# Substitutions in an antibody Fv modelled against a DUF7768 protein

The target was a DUF7768 domain-containing protein from Lachnospiraceae.

Target sequence: MKKVFISSPFRGDVECNTEKARGYSRAAYEEGCIPIAPHLLFPQFLNEDEEKERAAGIAMGLELMLDCDEVWVFGTATEGMEQEIRFAVEHGKHLWFKELPEGGAEL

Starting Fv, numbered sequentially along each chain: VH: QVQLVQSGAEVKKPGASVKVSCKAFGYNFLRSSIHWVRQAPGQGLEWVGWILPLLGITRYAQKFQGRVTMTRDTSISTAYMELSRLRSDDTAVYYCARGADGLIMGPFHYWGQGTMVTVSS VL: DIQMTQSPSSVSASVGDRVTIACQASQSISNYLNWYQQRPGKAPQLLIYKATSLQSGVPSRFSGSGSGTDFTLTINSLQPEDFATYYCQQFYSKRYTFGGGTKLEIK

The predicted pose of the binder on its target:
């Protein structure tokens, strides 16, 4: 079963972006993949406002990406997503720019 | 509705350079890579490289490393491939291609019409 | 670079025949393989992606199979429009490669 890294916005409207990320992760499940969404996991116990903890979350996310087969990019790329895209290309990961569902709604 | 339109045929002498353009229509240019594929007369397909317009990141086939440069202008949704130090065996049709529905590293569903580059003395 | 070896280089067949075209990779490429059809004087057209997935609008008489190193394109009940050259293409590695092509000719 392929592992796919979910790259999508988090900062800004965190509640809206988190709900969208759940939908993107659901889409990967429906395609028979294992979704890896660090921005659904690490904020549960790391403080985004603490620079050391934000840096740790980013580093741990990129470590998880190394074990993924593909990277799926949703929405408009943010600075954090651009970092993920550069890392994916550098490490030979297959990138897929995924279309948002019709109307942009999830679940 | 997706369309890739390439610049016209070129005739060049050995040692010159050529720059082929590929203008994209009908999709968000930033959301997919543009690949370049060539085909010499009577020969098969040969991948030249790709560019990701969002970040300007490129990757070239080893054979073309050092002779090819791929660029883009996001304001006019246009990708470019420049091949330098041309040789007669660079004579080919050069295609640009885009992946299906935002796929970057995937299949080439949308193809330009091709640009014939002839290198002769 | 990963070498892709197609066989046969050409095949003669009649309308209604079943034709099988093989593609072999020099190393495992999982399912990261595409099949293209090219008619004379035209740009290639995608038939099959990810080894087995039929591109939208492609007739069901086309099918792809295989994984790892050995892949097959099958055309059941050839039609006049199927006489063309067929290419496999790997997109597993950082640098893509095509097979040498198989020309399907009218007998």

All structures and effects on binding were computed rather than measured, by predicting each complex and scoring its interface.

## CDR-H3, CDR-L3 and the target strand around Trp96

The first variant combined VH G102M and I104V. In the starting design, VH Gly102 formed a backbone-to-backbone hydrogen bond with target Phe97, and VH Ile104 rested against target Leu95 and Phe97. Predicted binding was essentially unchanged, and the starting design remained the parent sequence. The valine kept both hydrophobic contacts, suggesting that a smaller branched side chain could serve here, while the methionine lost the hydrogen bond and only grazed the strand.

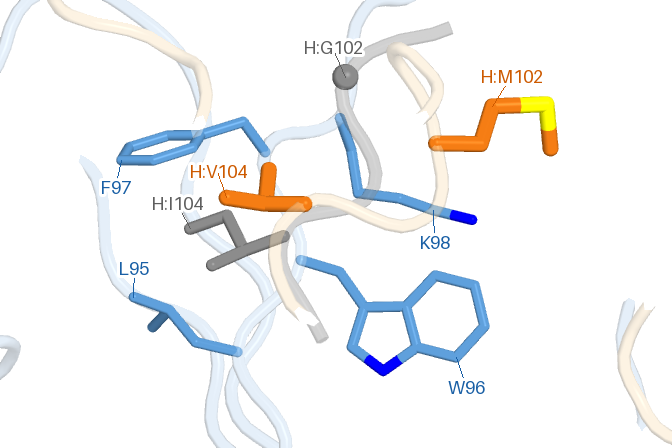
VH G102M and I104V beside target Leu95, Trp96, Phe97 and Lys98, with old side chains in gray, new ones in orange and target residues in blue. These views use one predicted model apiece and draw its polar contacts as dashes; the text follows the consensus of the predictions, so the two can differ.

VH G106R was next paired with VL F91L. The glycine had marginal contact with target Trp96, while the phenylalanine lay against target His94 and Trp96 and hydrogen-bonded to that histidine through its backbone. The variant was inferior by the score, and its binding position could not be modelled reliably. A bulky, charged arginine may have fitted poorly in a glycine's space, although neither substitution was tested alone.

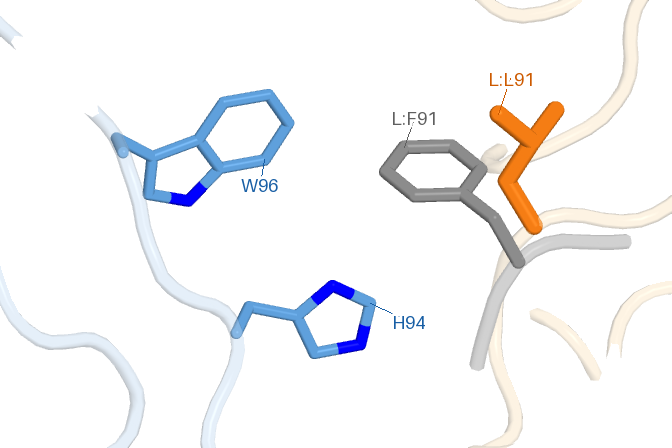
VL F91L with target His94 and Trp96.

VL F91N exchanged the same aromatic ring, which touched target His94 and Trp96, for a small amide. Predicted affinity held steady, and the parent sequence was kept. The asparagine preserved the backbone hydrogen bond but not the packing, so the ring apparently contributed little.

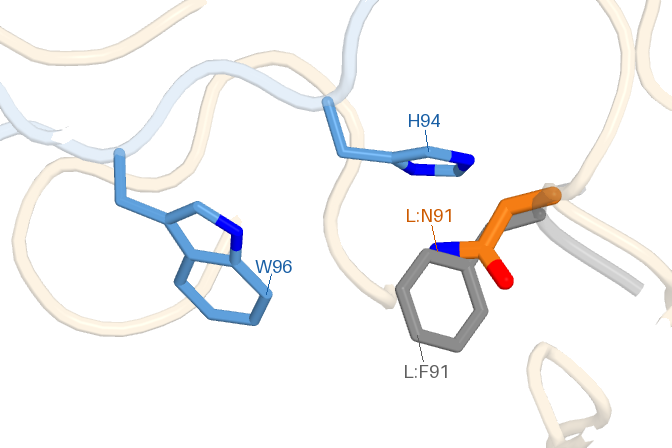
VL F91N with target His94 and Trp96.

VH I104F and VL F91I together altered the isoleucine on target Leu95 and Phe97 and the phenylalanine on target His94 and Trp96. This variant scored level with the parent sequence and was not adopted. VH Phe104 reached target Trp96 as well as the original partners, while VL Ile91 kept only the backbone bond. VH position 104 thus seemed able to accommodate a larger hydrophobic group.

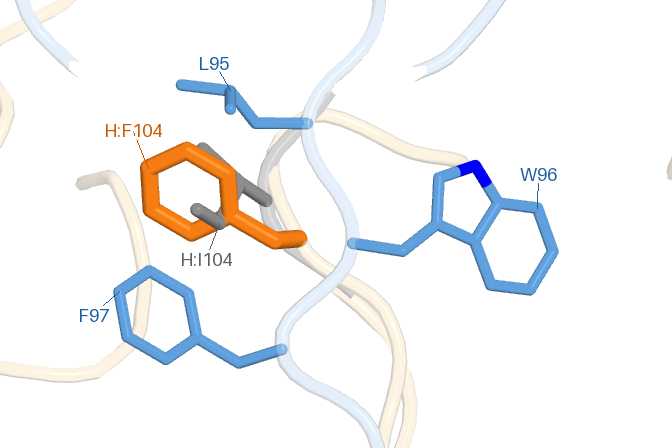
VH I104F with target Leu95, Trp96 and Phe97.

VH I104R placed a positive charge where isoleucine had met target Leu95 and Phe97. Predicted binding was far weaker, and no dependable arrangement of the complex emerged. Burying a charged group against these nonpolar residues was probably too costly.

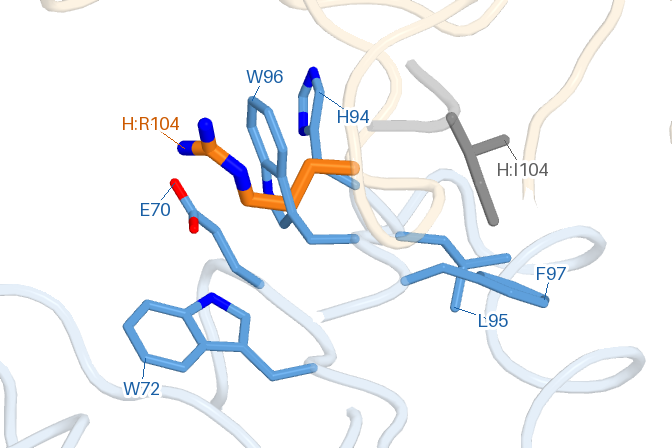
VH I104R laid onto the parent pose, with target Glu70, Trp72 and His94 through Phe97.

VL K94Q replaced a lysine that hydrogen-bonded to the backbone of target Glu90 and touched target Gly92. The modelled interface improved, and this variant became the parent sequence. The glutamine stayed against the glycine but bonded to the backbone of target Val89 instead. A shorter, neutral donor may have better suited the exposed carbonyls at the end of this helix.

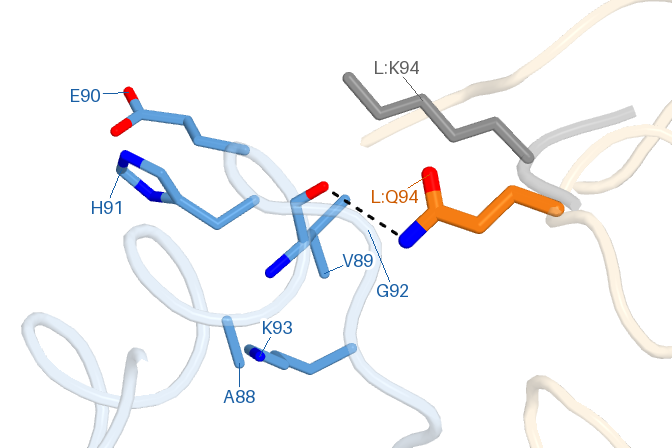
VL K94Q with target Ala88 through Lys93.

VH L103E and M105P were then introduced together, at residues that contacted target Trp96 and His94, respectively. Predicted affinity increased, and both were carried forward. In a shifted pose, VH Glu103 hydrogen-bonded to target His94 and lay against both target rings, while VH Pro105 also met the histidine. The new polar bond and a stiffer loop may have outweighed the lost hydrogen bonds from VH Arg31 to the target backbone.

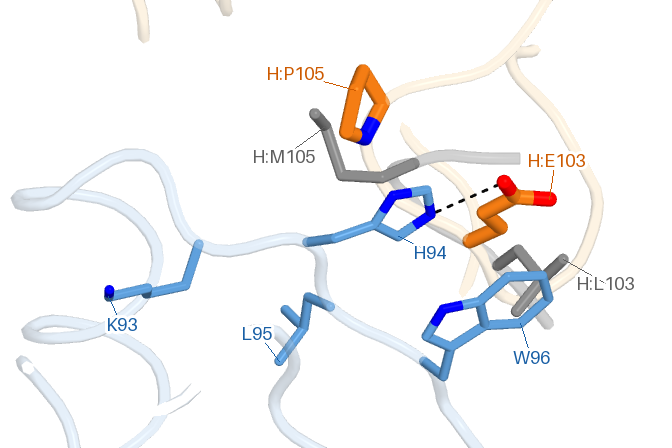
VH L103E and M105P with target Lys93, His94, Leu95 and Trp96.

VL F91Y added a hydroxyl to a ring that, in the new parent sequence, had no persistent target contact. The substitution was neutral by the score and was set aside. The tyrosine likewise did not engage the target, which probably explained the lack of effect.

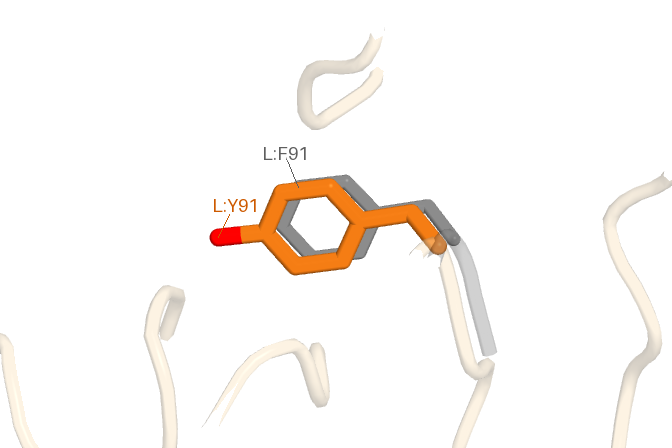
VL F91Y, with no target residue near enough to be drawn.

## The VH loops, the target helix and its neighbouring loops

VH L55A and R59S shortened two CDR-H2 side chains. The leucine had covered target Glu82, Ile85 and Arg86, with a backbone hydrogen bond to the last, and the arginine had bonded to the backbone of target Val89. The pair was predicted to destabilize the complex. VH Ala55 only brushed target Glu82, VH Ser59 made no lasting contact, and VL Gln94 lost its hydrogen bond. Both replacements were probably too short to grip the helix.

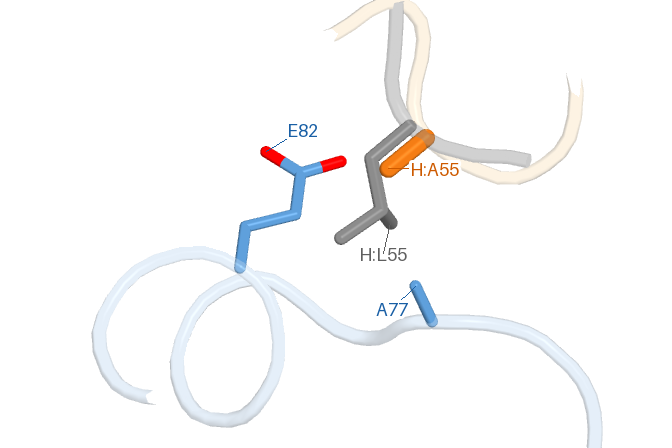
VH L55A with target Ala77 and Glu82, the parent binder laid onto the new pose.

VH I34M and G99E changed two residues that had no consistent contact with the target. Predicted binding was stronger, making this the new parent sequence. Neither new residue engaged the target, but VH Arg31 regained hydrogen bonds to the backbone of target Gly75 and Lys98, and VH Leu54 reached target Ala77. The effect was presumably indirect, perhaps through loop positioning, and could not be assigned to either substitution.

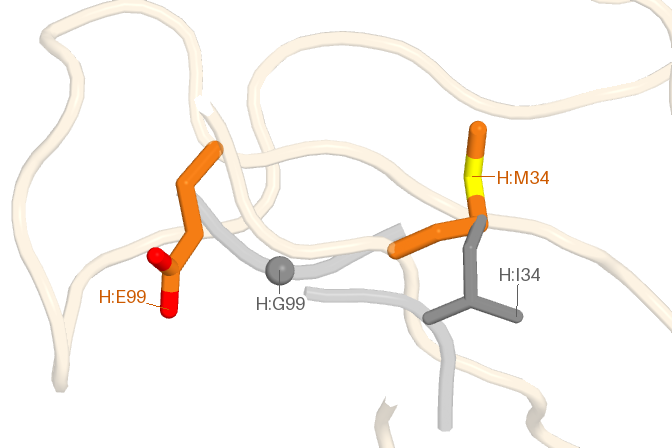
VH I34M and G99E, with no target residue close enough to be shown.

VH P105M restored methionine where proline touched target His94 and shared a backbone hydrogen bond with it. The modelled interface deteriorated. That bond survived, but the packing did not, and VH Glu103 also lost its hold on the histidine. This single substitution suggested that proline helped by holding the loop in a shape that presented the glutamate to the target.

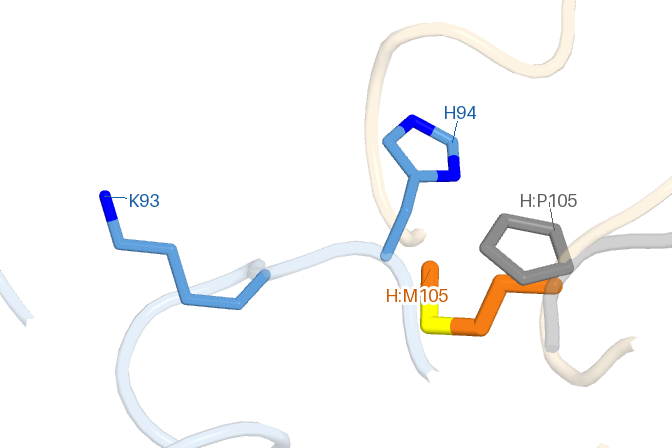
VH P105M with target Lys93 and His94.

VH L55I moved the branch point of the side chain lying on target Glu82, Ile85 and Arg86. The variant was superior by the score and took over as the parent sequence. Isoleucine kept those contacts and added a hydrogen bond from its backbone to target Arg86, although VH Ile57 and Ile104 each lost some packing. Branching nearer the main chain may have steadied CDR-H2 against the helix.

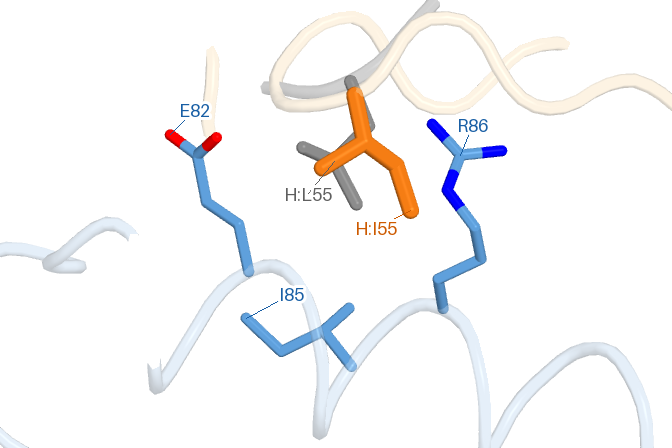
VH L55I with target Glu82, Ile85 and Arg86.

VH R31P and L54H altered two residues that flanked target Phe97. The arginine also bonded to the backbone of target Gly75 and Lys98, and the leucine touched target Ala77. Predicted affinity decreased sharply. The pose shifted, with VH Pro31 against target Phe97, Leu100 and Pro101, and VH His54 bonded to the backbone of target Ala77 but away from the phenylalanine. These contacts apparently could not replace the arginine's hydrogen bonds and the leucine's nonpolar packing.

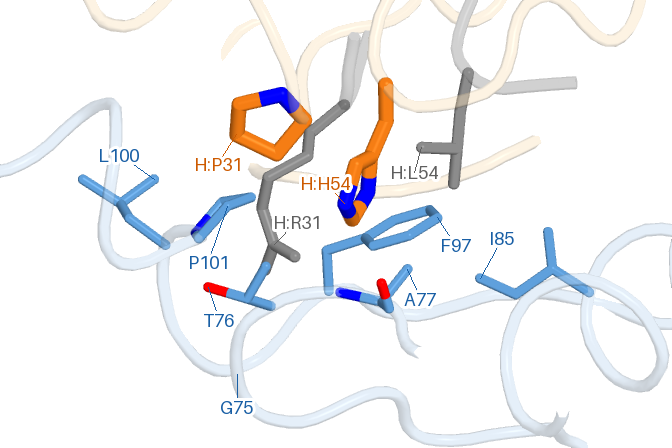
VH R31P and L54H with target residues including Gly75, Ala77, Phe97, Leu100 and Pro101.

VH L54W enlarged the leucine on target Ala77 and Phe97, while VH D101L replaced an aspartate that only skimmed target Trp96 and Phe97. Predicted binding was weaker. The tryptophan extended its contacts to target Val73 and Ile85, the new leucine stayed peripheral, and VL Gln94 lost its bond to target Val89. The contacts did not clearly explain the result, as the lost bond came with more packing.

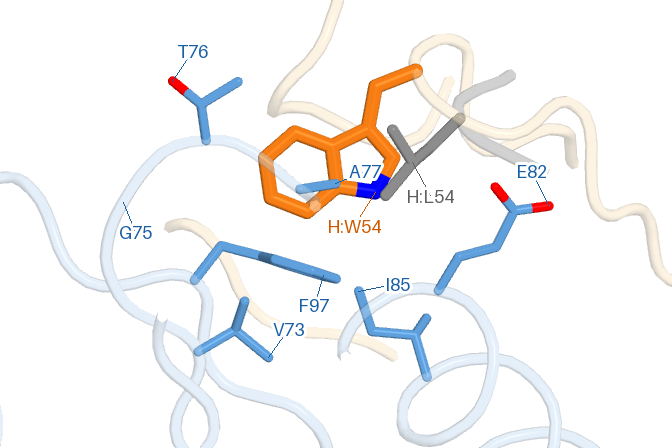
VH L54W with target residues including Val73, Ala77, Ile85 and Phe97.

## The CDR-H3 backbone along target His94 to Phe97

VH I104Q put a neutral polar side chain at the residue that packed against target Leu95 and paired with its backbone. The modelled interface deteriorated markedly. The binder moved, the glutamine found no stable partner, and VH Glu103 and Pro105 lost their hydrogen bonds to target His94. Together with the arginine variant, this pointed to a need for a hydrophobic anchor here.

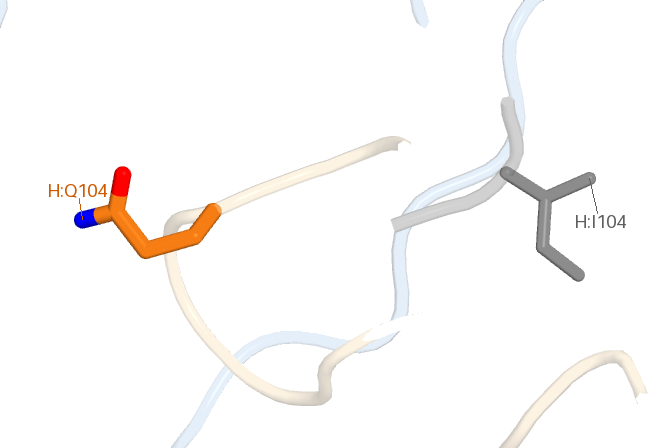
VH I104Q, with the parent binder laid onto the new pose and no target residue near enough to be drawn.

VH G102R and VL K50L replaced the glycine paired with the backbone of target Phe97 and a lysine in slight contact with target Trp96. The variant was far inferior by the score. In an altered pose, the arginine lay against target Glu99 without the backbone pairing, the leucine grazed target Lys2, and VH Ile55 lost most of its hold on the helix. Because methionine had been tolerated at VH position 102 in an earlier background, losing glycine seemed an incomplete explanation, and the new charge or the VL substitution may have contributed.

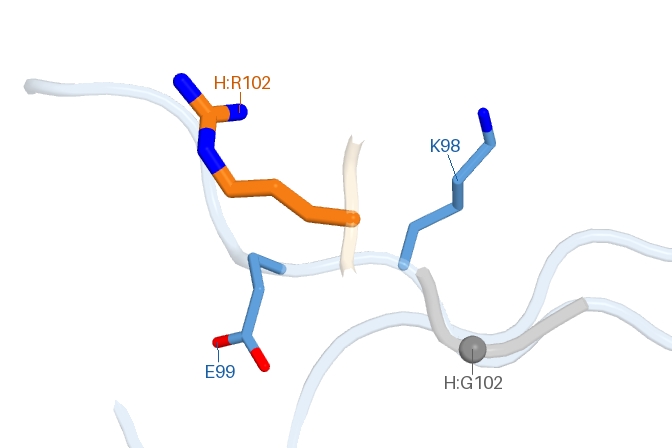
VH G102R with target Lys98 and Glu99, the parent binder laid onto the new pose.

VH I55L and P105G changed the isoleucine on target Glu82, Ile85 and Arg86 and the proline on target His94. Together they were predicted to destabilize the complex severely. The leucine kept the helix packing without the backbone bond, while the pose shifted, VH Gly105 bonded through its backbone to target Trp96, and VH Glu103 left target His94. A more flexible CDR-H3 probably compounded the reversal of the earlier CDR-H2 gain.

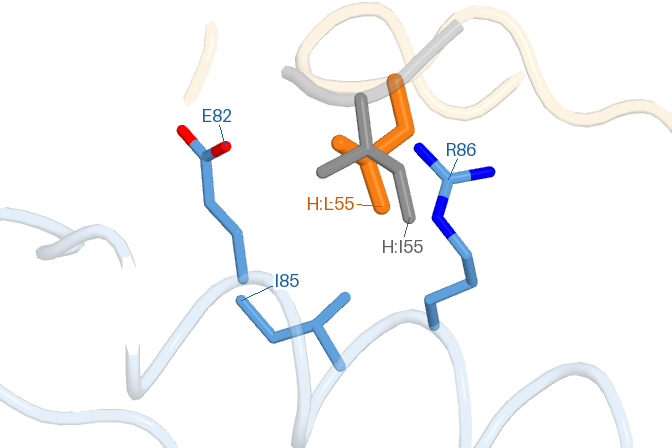
VH I55L with target Glu82, Ile85 and Arg86.

VH I104V and P105L altered neighbours that met target Leu95 and His94, respectively, through both packing and backbone hydrogen bonds. Predicted affinity decreased. The valine kept its interactions and also reached target Phe97, but the leucine made no sustained contact, and VH Glu103 again disengaged from target His94. Loss of the proline was the likelier cause, given the similar result of VH P105M alone.

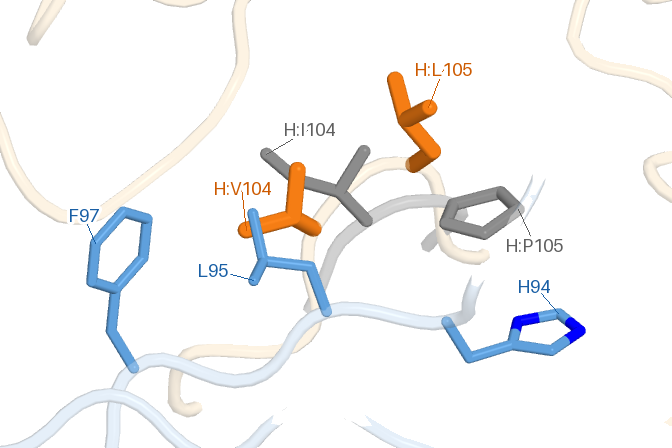
VH I104V and P105L with target His94, Leu95 and Phe97.

## The interface as a whole

The best design carried VH I34M, L55I, G99E, L103E and M105P together with VL K94Q. Its predicted binding was far stronger than that of the starting design, and its interface was modelled with confidence.

Final sequence: VH: QVQLVQSGAEVKKPGASVKVSCKAFGYNFLRSSMHWVRQAPGQGLEWVGWILPLIGITRYAQKFQGRVTMTRDTSISTAYMELSRLRSDDTAVYYCAREADGEIPGPFHYWGQGTMVTVSS VL: DIQMTQSPSSVSASVGDRVTIACQASQSISNYLNWYQQRPGKAPQLLIYKATSLQSGVPSRFSGSGSGTDFTLTINSLQPEDFATYYCQQFYSQRYTFGGGTKLEIK

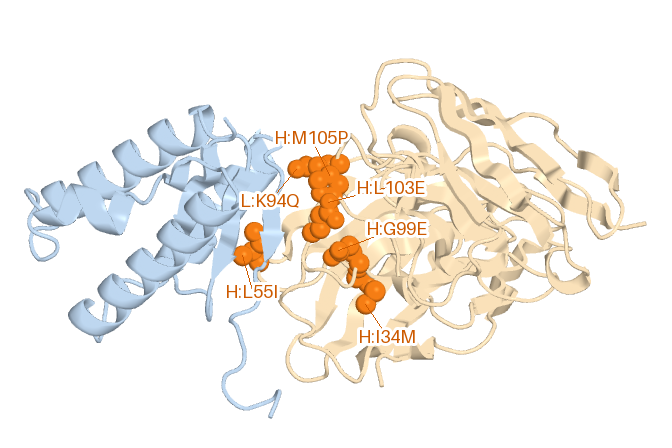
The final complex, with the target in pale blue, the binder in pale orange and side chains that differ from the start as orange spheres.

The predictions favored a CDR-H3 running along the target strand, with VH Gly102 and Ile104 pairing with the backbone of target Phe97 and Leu95. VH position 104 called for a hydrophobic side chain, with valine and phenylalanine tolerated in paired substitutions. Target His94 was best served by a hydrogen-bonding glutamate at VH 103 supported by proline at VH 105, with VL Tyr32 alongside.

On the target helix, the models preferred isoleucine at VH 55 and hydrogen-bond donors, VH Arg59 and VL Gln94, directed at the backbone of target Val89. Around target Phe97, they favored the long donor VH Arg31 and the aliphatic VH Leu54, apparently aided by the noncontacting pair VH Met34 and Glu99. VL position 91 accepted varied side chains.

The clearest changes to avoid, by prediction, were a polar or charged residue at VH 104 and loss of the proline at VH 105. Paired substitutions also argued, less specifically, against arginine at VH 102 or 106, short side chains at VH 55 and 59, proline at VH 31, and histidine or tryptophan at VH 54.